A Helical Minibinder Against a HAD Hydrolase Family Protein

The starting design is a 76-residue minibinder that lays two helices against a mostly helical patch of its target, a HAD hydrolase family protein from the Terrabacteria group.

Target sequence: MSQLKLHNPGRVALLATDVDGVLTDGGMYFGPHGQAMKRFDVKDGYGLKMLQRSGVPVAWITADDSAITRARAEALRIDVVRNGVAEKLEALIQVARQLDCGMDAVVYMGDDLNDLPVCGKVGSFVAVADAVEQVHRVADAVTSAPGGYGAVRQVCEAIIEHNRRFG

Starting binder sequence: SNIAKLPQEDKIMLATLAQFMRDSVTMIEGAADQYDKAAAEDGGNKGDMKFHAELIEELQEDYDYFSDKFEAIMAK

Predicted structure:
């Protein structure tokens, strides 16, 4: 059973997430030529597929600009991807406008200090279980799973359940 | 084609594609289980059955896409 309660006043129309520390564990896996790997969880992939099929687009907003992240986004057919982002809130506002989505219909998932400007600006700000303490203190909800281990799946299921109340 | 002689980026992409194919199979199995649950509900849950059947079709298309890319690299 999901214990997440979303605070959106109506139907959720966008899930936006960071990548590192949310879809991944935030680990840096280096080879001789730089970062060589990221680990993604299949449970999150399935959650995102179900959410997209339910009619809720997904956006990734990330400082990362690696080929690995682009390959994962392509594999999951992520609706909007913003790579190399320095200012998460500004990018999110642009994505919401692109999708004709009010900010109160957004769920945003974050884990670290650079996500804080989004708090209070979206319908629900959700922290992963292993997010930094400052993020936990201001989040509207917190997942039971850590980043990269099913946290996104939990939020996808919570959105689907939340939206059933609004038809 | 001899995998050991491929460029390092191709070796990484082969491993990535293999993982995506395995993930697709895992998700197809999950969606098939959910389809069967929906079909077993009293009177059949036609909406959920359709949802999961269409998801299975999408996941099969994803698998084929990854398989085609994998084979293209192996043919180098």
């Amino acid at each position: 059973m999901s214990q997440l309660k979303l605070h959106n006043p109506g139907r959720v129309a966008l899930l936006a997430t960071d990548v590192d520390g949310v879809l991944t564990d935030g680990g840096m896996y280096f080879g001789p030529h730089g970062q060589a790997m990221k680990r993604f969880d299949v449970k999150d992939g399935y959650g995102l597929k179900m959410l997209q099929r339910s009619g809720v687009p997904v956006a990734w907003i990330t400082a990362d600009d690696s080929a690995i992240t682009r390959a994962r986004a392509e594999a999951l057919r992520i609706d909007v991807v913003r790579n190399g982002v320095a200012e998460k809130l500004e990018a999110l506002i642009q994505v919401a406008r692109q999708l004709d989505c009010g900010m109160d219909a957004v769920v945003y998932m974050g884990d670290d200090l650079n996500d804080l400007p989004v708090c209070g600006k979206v319908g629900s700000f959700v922290a992963v279980a292993d997010a930094v303490e400052q993020v936990h203190r201001v989040a509207d909800a917190v997942t039971s799973a850590p980043g990269g281990y099913g946290a996104v799946r939990q939020v996808c299921e919570a959105i689907i359940e939340h939206n059933r109340r609004f038809g | 084609s001899n995998i050991a002689k491929l460029p390092q980026e191709d070796k990484i992409m082969l491993a990535t594609l293999a993982q995506f194919m395995r993930d697709s199979v895992t998700m197809i199995e999950g969606a098939a289980d959910q389809y069967d649950k929906a079909a077993a509900e009293d009177g059949g849950n036609k909406g959920d059955m359709k949802f999961h059947a269409e998801l299975i079709e999408e996941l099969q298309e994803d698998y084929d896409y990854f398989s085609d890319k994998f084979e293209a690299i192996m043919a180098k």

Every structure and outcome here is computed, and no statement about binding has been tested by experiment.

On the binder's first helix, Phe20 rests against target Ala71, Arg72 and Ala75, while Met27 covers target Val42, Gly45 and Tyr46. On the second, Phe51 meets target Met50 and Arg53, and Leu55 meets Tyr46 and Arg53. Binder Asp23, Glu54, Glu58 and Asp62 form salt bridges with the target's basic residues. Each mutant is compared with the working design, meaning the best one so far.

The first mutant combines L55F, E58G and F66M, and it ranks far worse. It cannot be placed reliably on the target, so only the old contacts offer clues. Glycine removes Glu58's salt bridges to target Lys49 and Arg53 and tends to destabilize helices. The other mutations alter nonpolar contacts, including Phe66's with target Ala75. The blame cannot be divided among them.

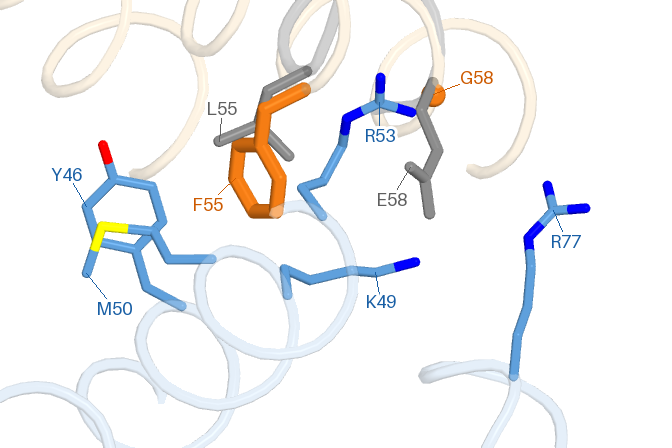
L55F and E58G overlaid on the earlier pose near target Tyr46, Lys49 and Arg53, with old side chains gray, new ones orange and target residues blue. Only one of the repeated predictions is pictured each time, with dashes for its possible hydrogen bonds; the text follows the consensus of the predictions, so the two can differ.

With F20I, M27F and D62A, the design is predicted to bind far worse, and its position is again uncertain. A rigid ring replaces flexible Met27 beside target Gly45, isoleucine shrinks the side chain facing Ala71 and Ala75, and alanine cannot keep Asp62's salt bridges to Lys49 and Arg77. Any of these could matter.

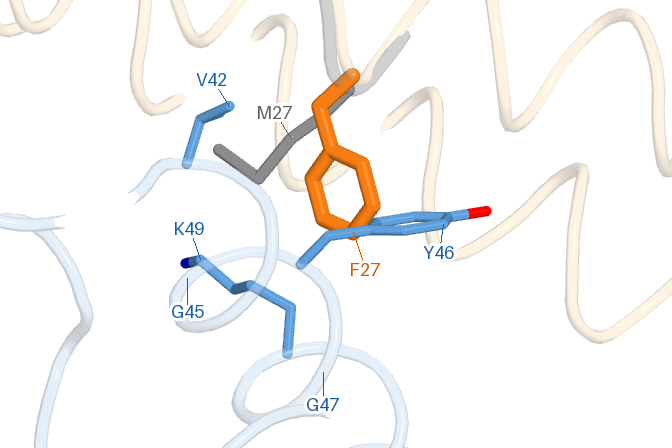
M27F overlaid on the earlier pose beside target Val42, Gly45 and Tyr46.

The single mutation Q34N ranks better. Gln34, on the first helix, only grazes target Tyr46, whereas asparagine forms a hydrogen bond with it. The amide is the same but sits one carbon closer to the backbone, which probably suits the distance to the tyrosine. Asn34 joins the working design.

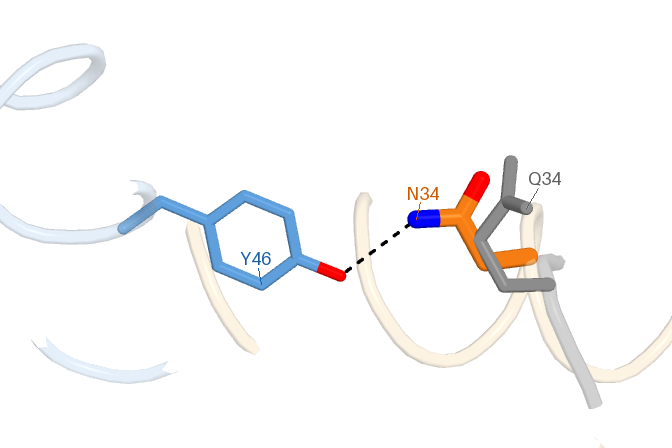
Q34N next to target Tyr46.

L59H is expected to be a much weaker binder. Leu59, on the second helix, makes only light contact with target Lys49, yet the histidine mutant has no dependable placement. That small contact hardly explains the loss, though a polar ring may fit poorly where leucine helps the helices pack.

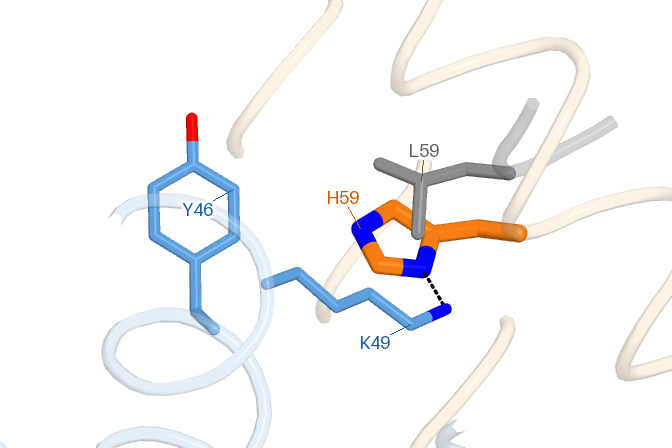
L59H near target Tyr46 and Lys49.

D64N leaves the ranking about the same. Neither side chain at this second-helix position keeps in contact with the target, so the charge seems to matter little. A few contacts shift elsewhere with no net benefit, and the working design retains Asp64.

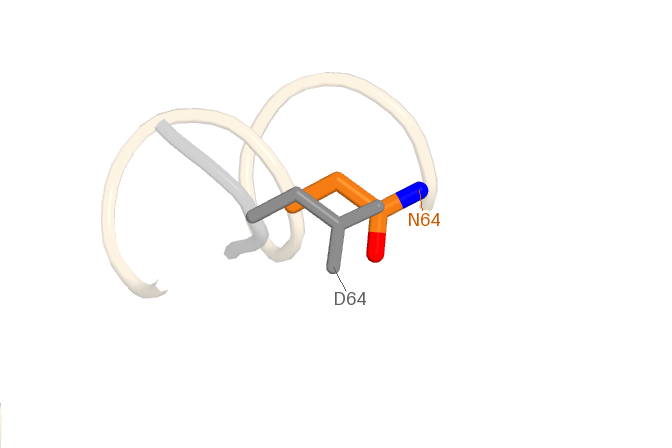
D64N, with no target residue close enough to be drawn.

On its own, L55F ranks worse. Leucine lies against target Tyr46 and Arg53, and phenylalanine touches these as well as Lys49 and Met50. More contact need not mean a better fit, and the ring may crowd a space suited to leucine. The decline is milder than in the first mutant, suggesting that E58G, F66M or both added to that loss.

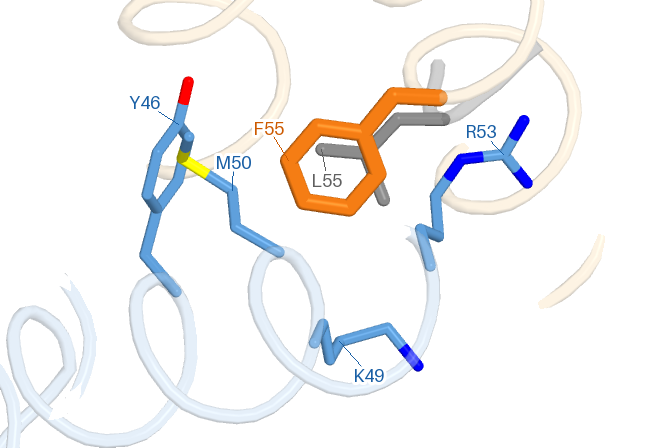
L55F among target Tyr46, Lys49, Met50 and Arg53.

Together, F51N, Y65F and F66W are predicted to bind much worse, with no trustworthy model of the complex. Asparagine puts a small polar group where Phe51 covered target Met50 and Arg53. Phenylalanine lacks the hydroxyl of Tyr65, which in the starting design hydrogen-bonds to target Glu74, and tryptophan adds bulk by Ala75. Their separate effects are unknown.

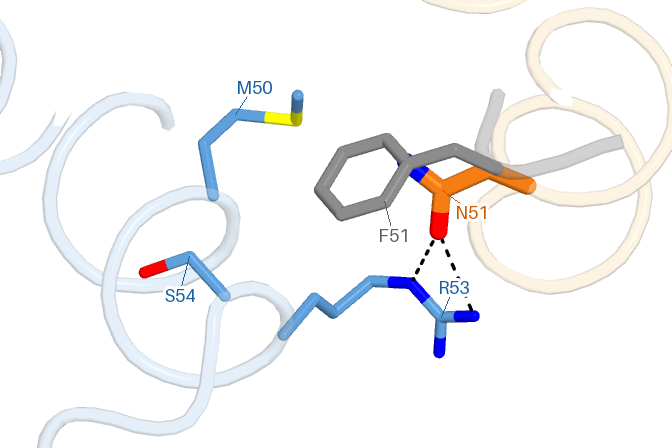
F51N beside target Met50, Arg53 and Ser54.

G30M is expected to be a stronger binder. Gly30, on the first helix, has no side chain and scarcely reaches target Tyr46. Methionine lies against both that ring and Lys43, plausibly filling empty space while also favoring the helix more than glycine does. Among other shifts, binder Asp48 gains a salt bridge to target Arg164. The working design now carries Met30 and Asn34.

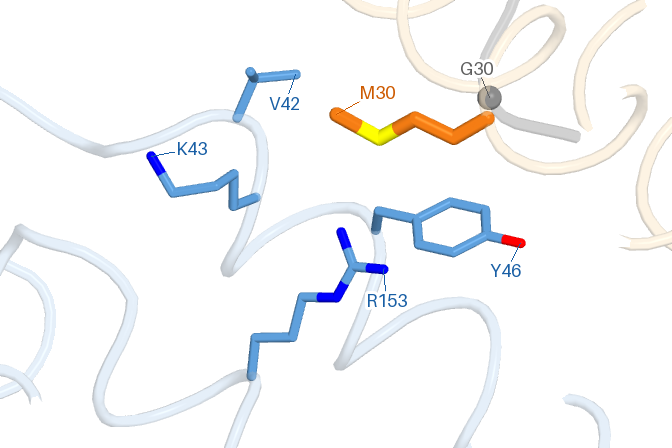
G30M with target Val42, Lys43, Tyr46 and Arg153.

The combination of Q19E, H52F and Y65S also ranks better. On the second helix, His52 only brushes target Tyr46, while phenylalanine settles against Met50, a good nonpolar partner for an aromatic ring. Position 19 has no lasting target contact before or after, and serine gives up what is by now a faint contact between Tyr65 and target Glu74. Phe52 is the likeliest contributor, though this mutant does not isolate it. All three mutations are carried forward.

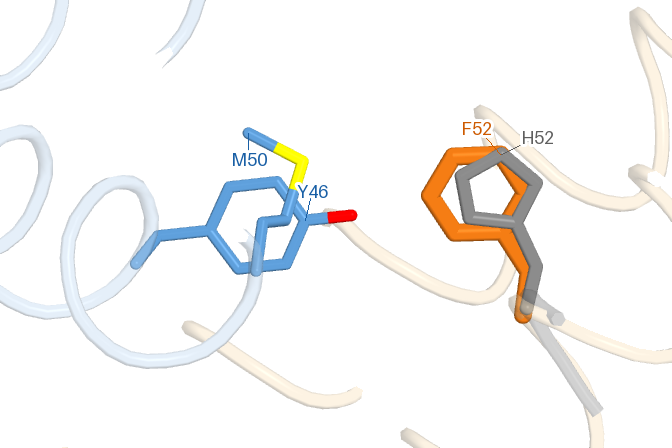
H52F near target Tyr46 and Met50.

A mutant with M30G, F52H and K69R ranks far worse. The two reversions remove Met30's packing with target Lys43 and Tyr46 and Phe52's with Met50, and the Asp48 salt bridge disappears too. Position 69 makes no persistent target contact as either residue. The loss of nonpolar packing is therefore the most plausible cause.

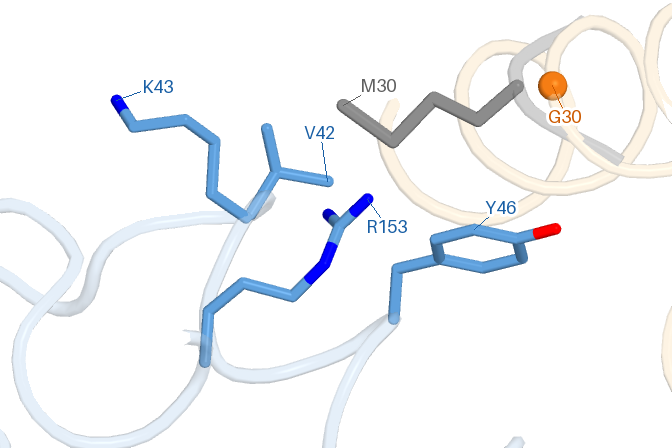
M30G with target Val42, Lys43, Tyr46 and Arg153.

Combining L55Y, L59W and D62Q gives a design predicted to bind far worse, and no clear binding position emerges. By now both leucines lie against target Lys49, with Leu55 also meeting Tyr46 and Arg53. Large aromatic rings may overfill this region, while neutral glutamine cannot replace Asp62's charge pairing with Lys49 and Arg77.

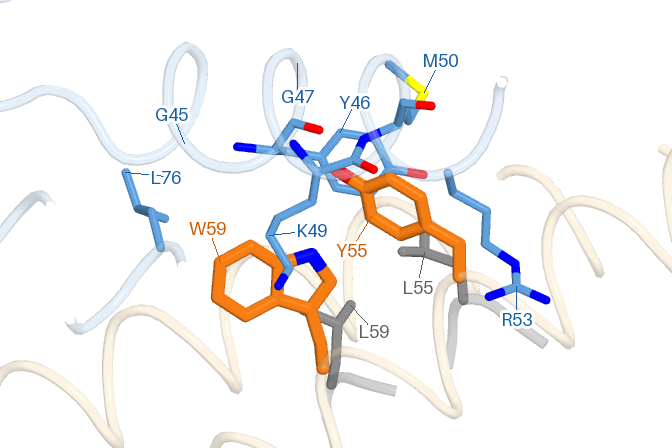
L55Y and L59W overlaid on the earlier pose near target Tyr46, Lys49, Met50 and Arg53.

M30V, N34W and F51D together rank much worse, again without a reliable complex. Valine is shorter than the methionine that reaches target Lys43, and tryptophan replaces the amide bonded to Tyr46. Aspartate might seem attractive near target Arg53, but it sacrifices the ring that covers Met50, Arg53 and Ser54. No single mutation can be held responsible.

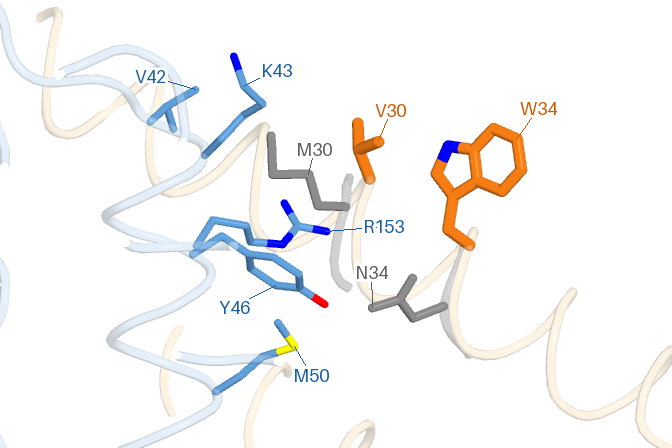
M30V and N34W overlaid on the earlier pose near target Lys43, Tyr46 and Met50.

L55K is expected to be a far weaker binder, and the model cannot settle on where it sits. Leucine offers a nonpolar surface to target Tyr46, Lys49 and Arg53. Lysine brings a positive charge between two basic residues, so repulsion and the cost of burying that charge are likely explanations.

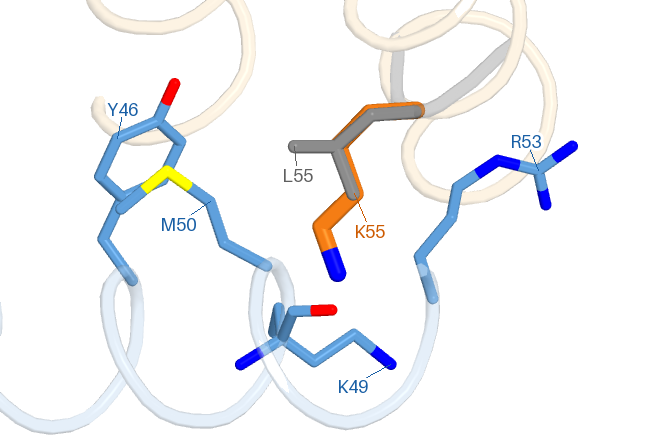
L55K overlaid on the earlier pose among target Tyr46, Lys49, Met50 and Arg53.

With F52R, the design ranks far worse. Phenylalanine rests on target Met50, but arginine finds no stable partner, and binder Asp48 loses its salt bridge to target Arg164. A positive side chain probably suits neither the methionine nor the basic surface around it. This single mutation supports the value of Phe52.

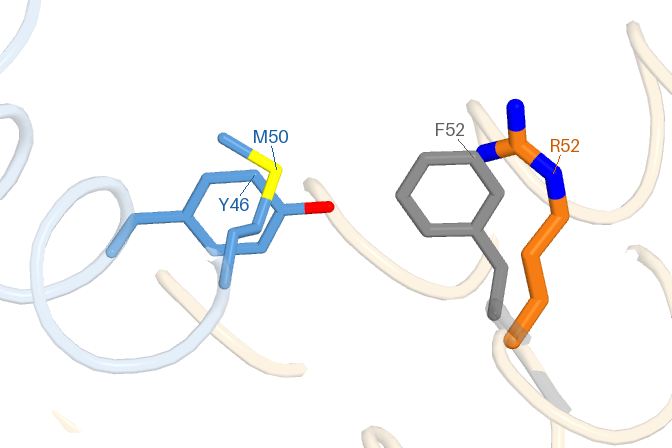
F52R near target Tyr46 and Met50.

L55S is predicted to bind far worse. Serine touches target Met50 and hydrogen-bonds to Arg53, but gives up leucine's packing with Tyr46, Lys49 and Arg53. Binder Glu58 also loses its salt bridge to Lys49, and Phe51 its contact with target Ser54. Since larger, charged and smaller replacements all fare worse, position 55 appears to need both leucine's size and its nonpolar character.

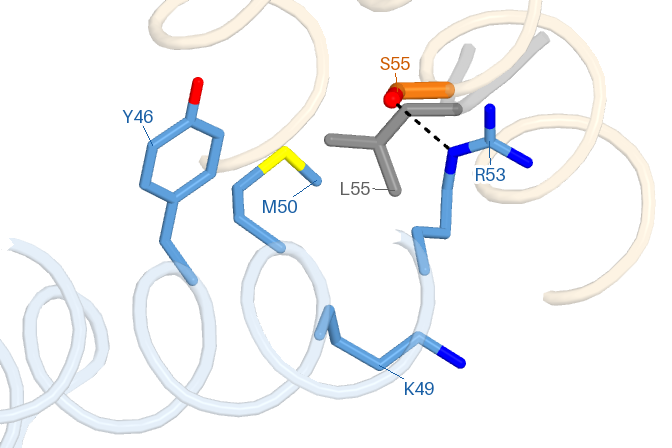
L55S among target Tyr46, Lys49, Met50 and Arg53.

The best design overall carries Q19E, G30M, Q34N, H52F and Y65S. It ranks far better than the start, and its interface is predicted with confidence.

Final binder sequence: SNIAKLPQEDKIMLATLAEFMRDSVTMIEMAADNYDKAAAEDGGNKGDMKFFAELIEELQEDYDSFSDKFEAIMAK

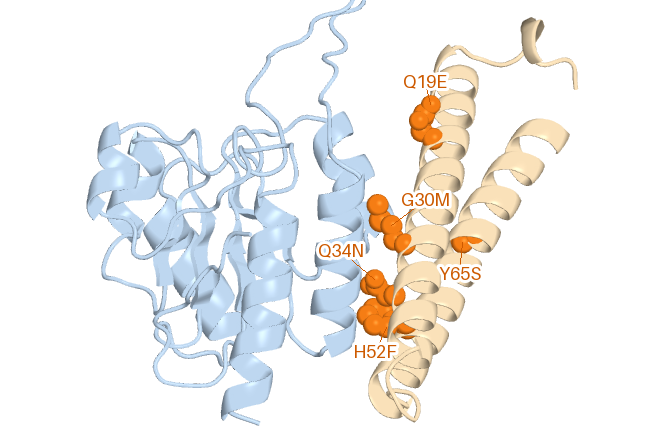
The final complex, with the target pale blue, the binder pale orange and side chains that differ from the start as orange spheres.

For this target, the predictions favor well-fitted nonpolar side chains around its Tyr46 and Met50. The clearest preferences in the binder are methionine at 30, phenylalanine at 52 and leucine at 55 and 59, with asparagine at 34 to hydrogen-bond to Tyr46. Binder Phe20, Met27, Phe51 and Phe66 extend the packing, although they are changed only in combinations and their individual importance is less certain.

Around this core, the modelled interface matches the target's positive charges with acidic binder residues: Asp23 with Arg72, Asp48 with Arg164, Glu54 with Arg53, Glu58 with Lys49 and Arg53, and Asp62 with Lys49 and Arg77. The predictions argue against positive charge at 52 or 55, an aromatic ring or a small polar residue at 55, histidine at 59, and glycine at 30, which leaves the space beside target Tyr46 unfilled.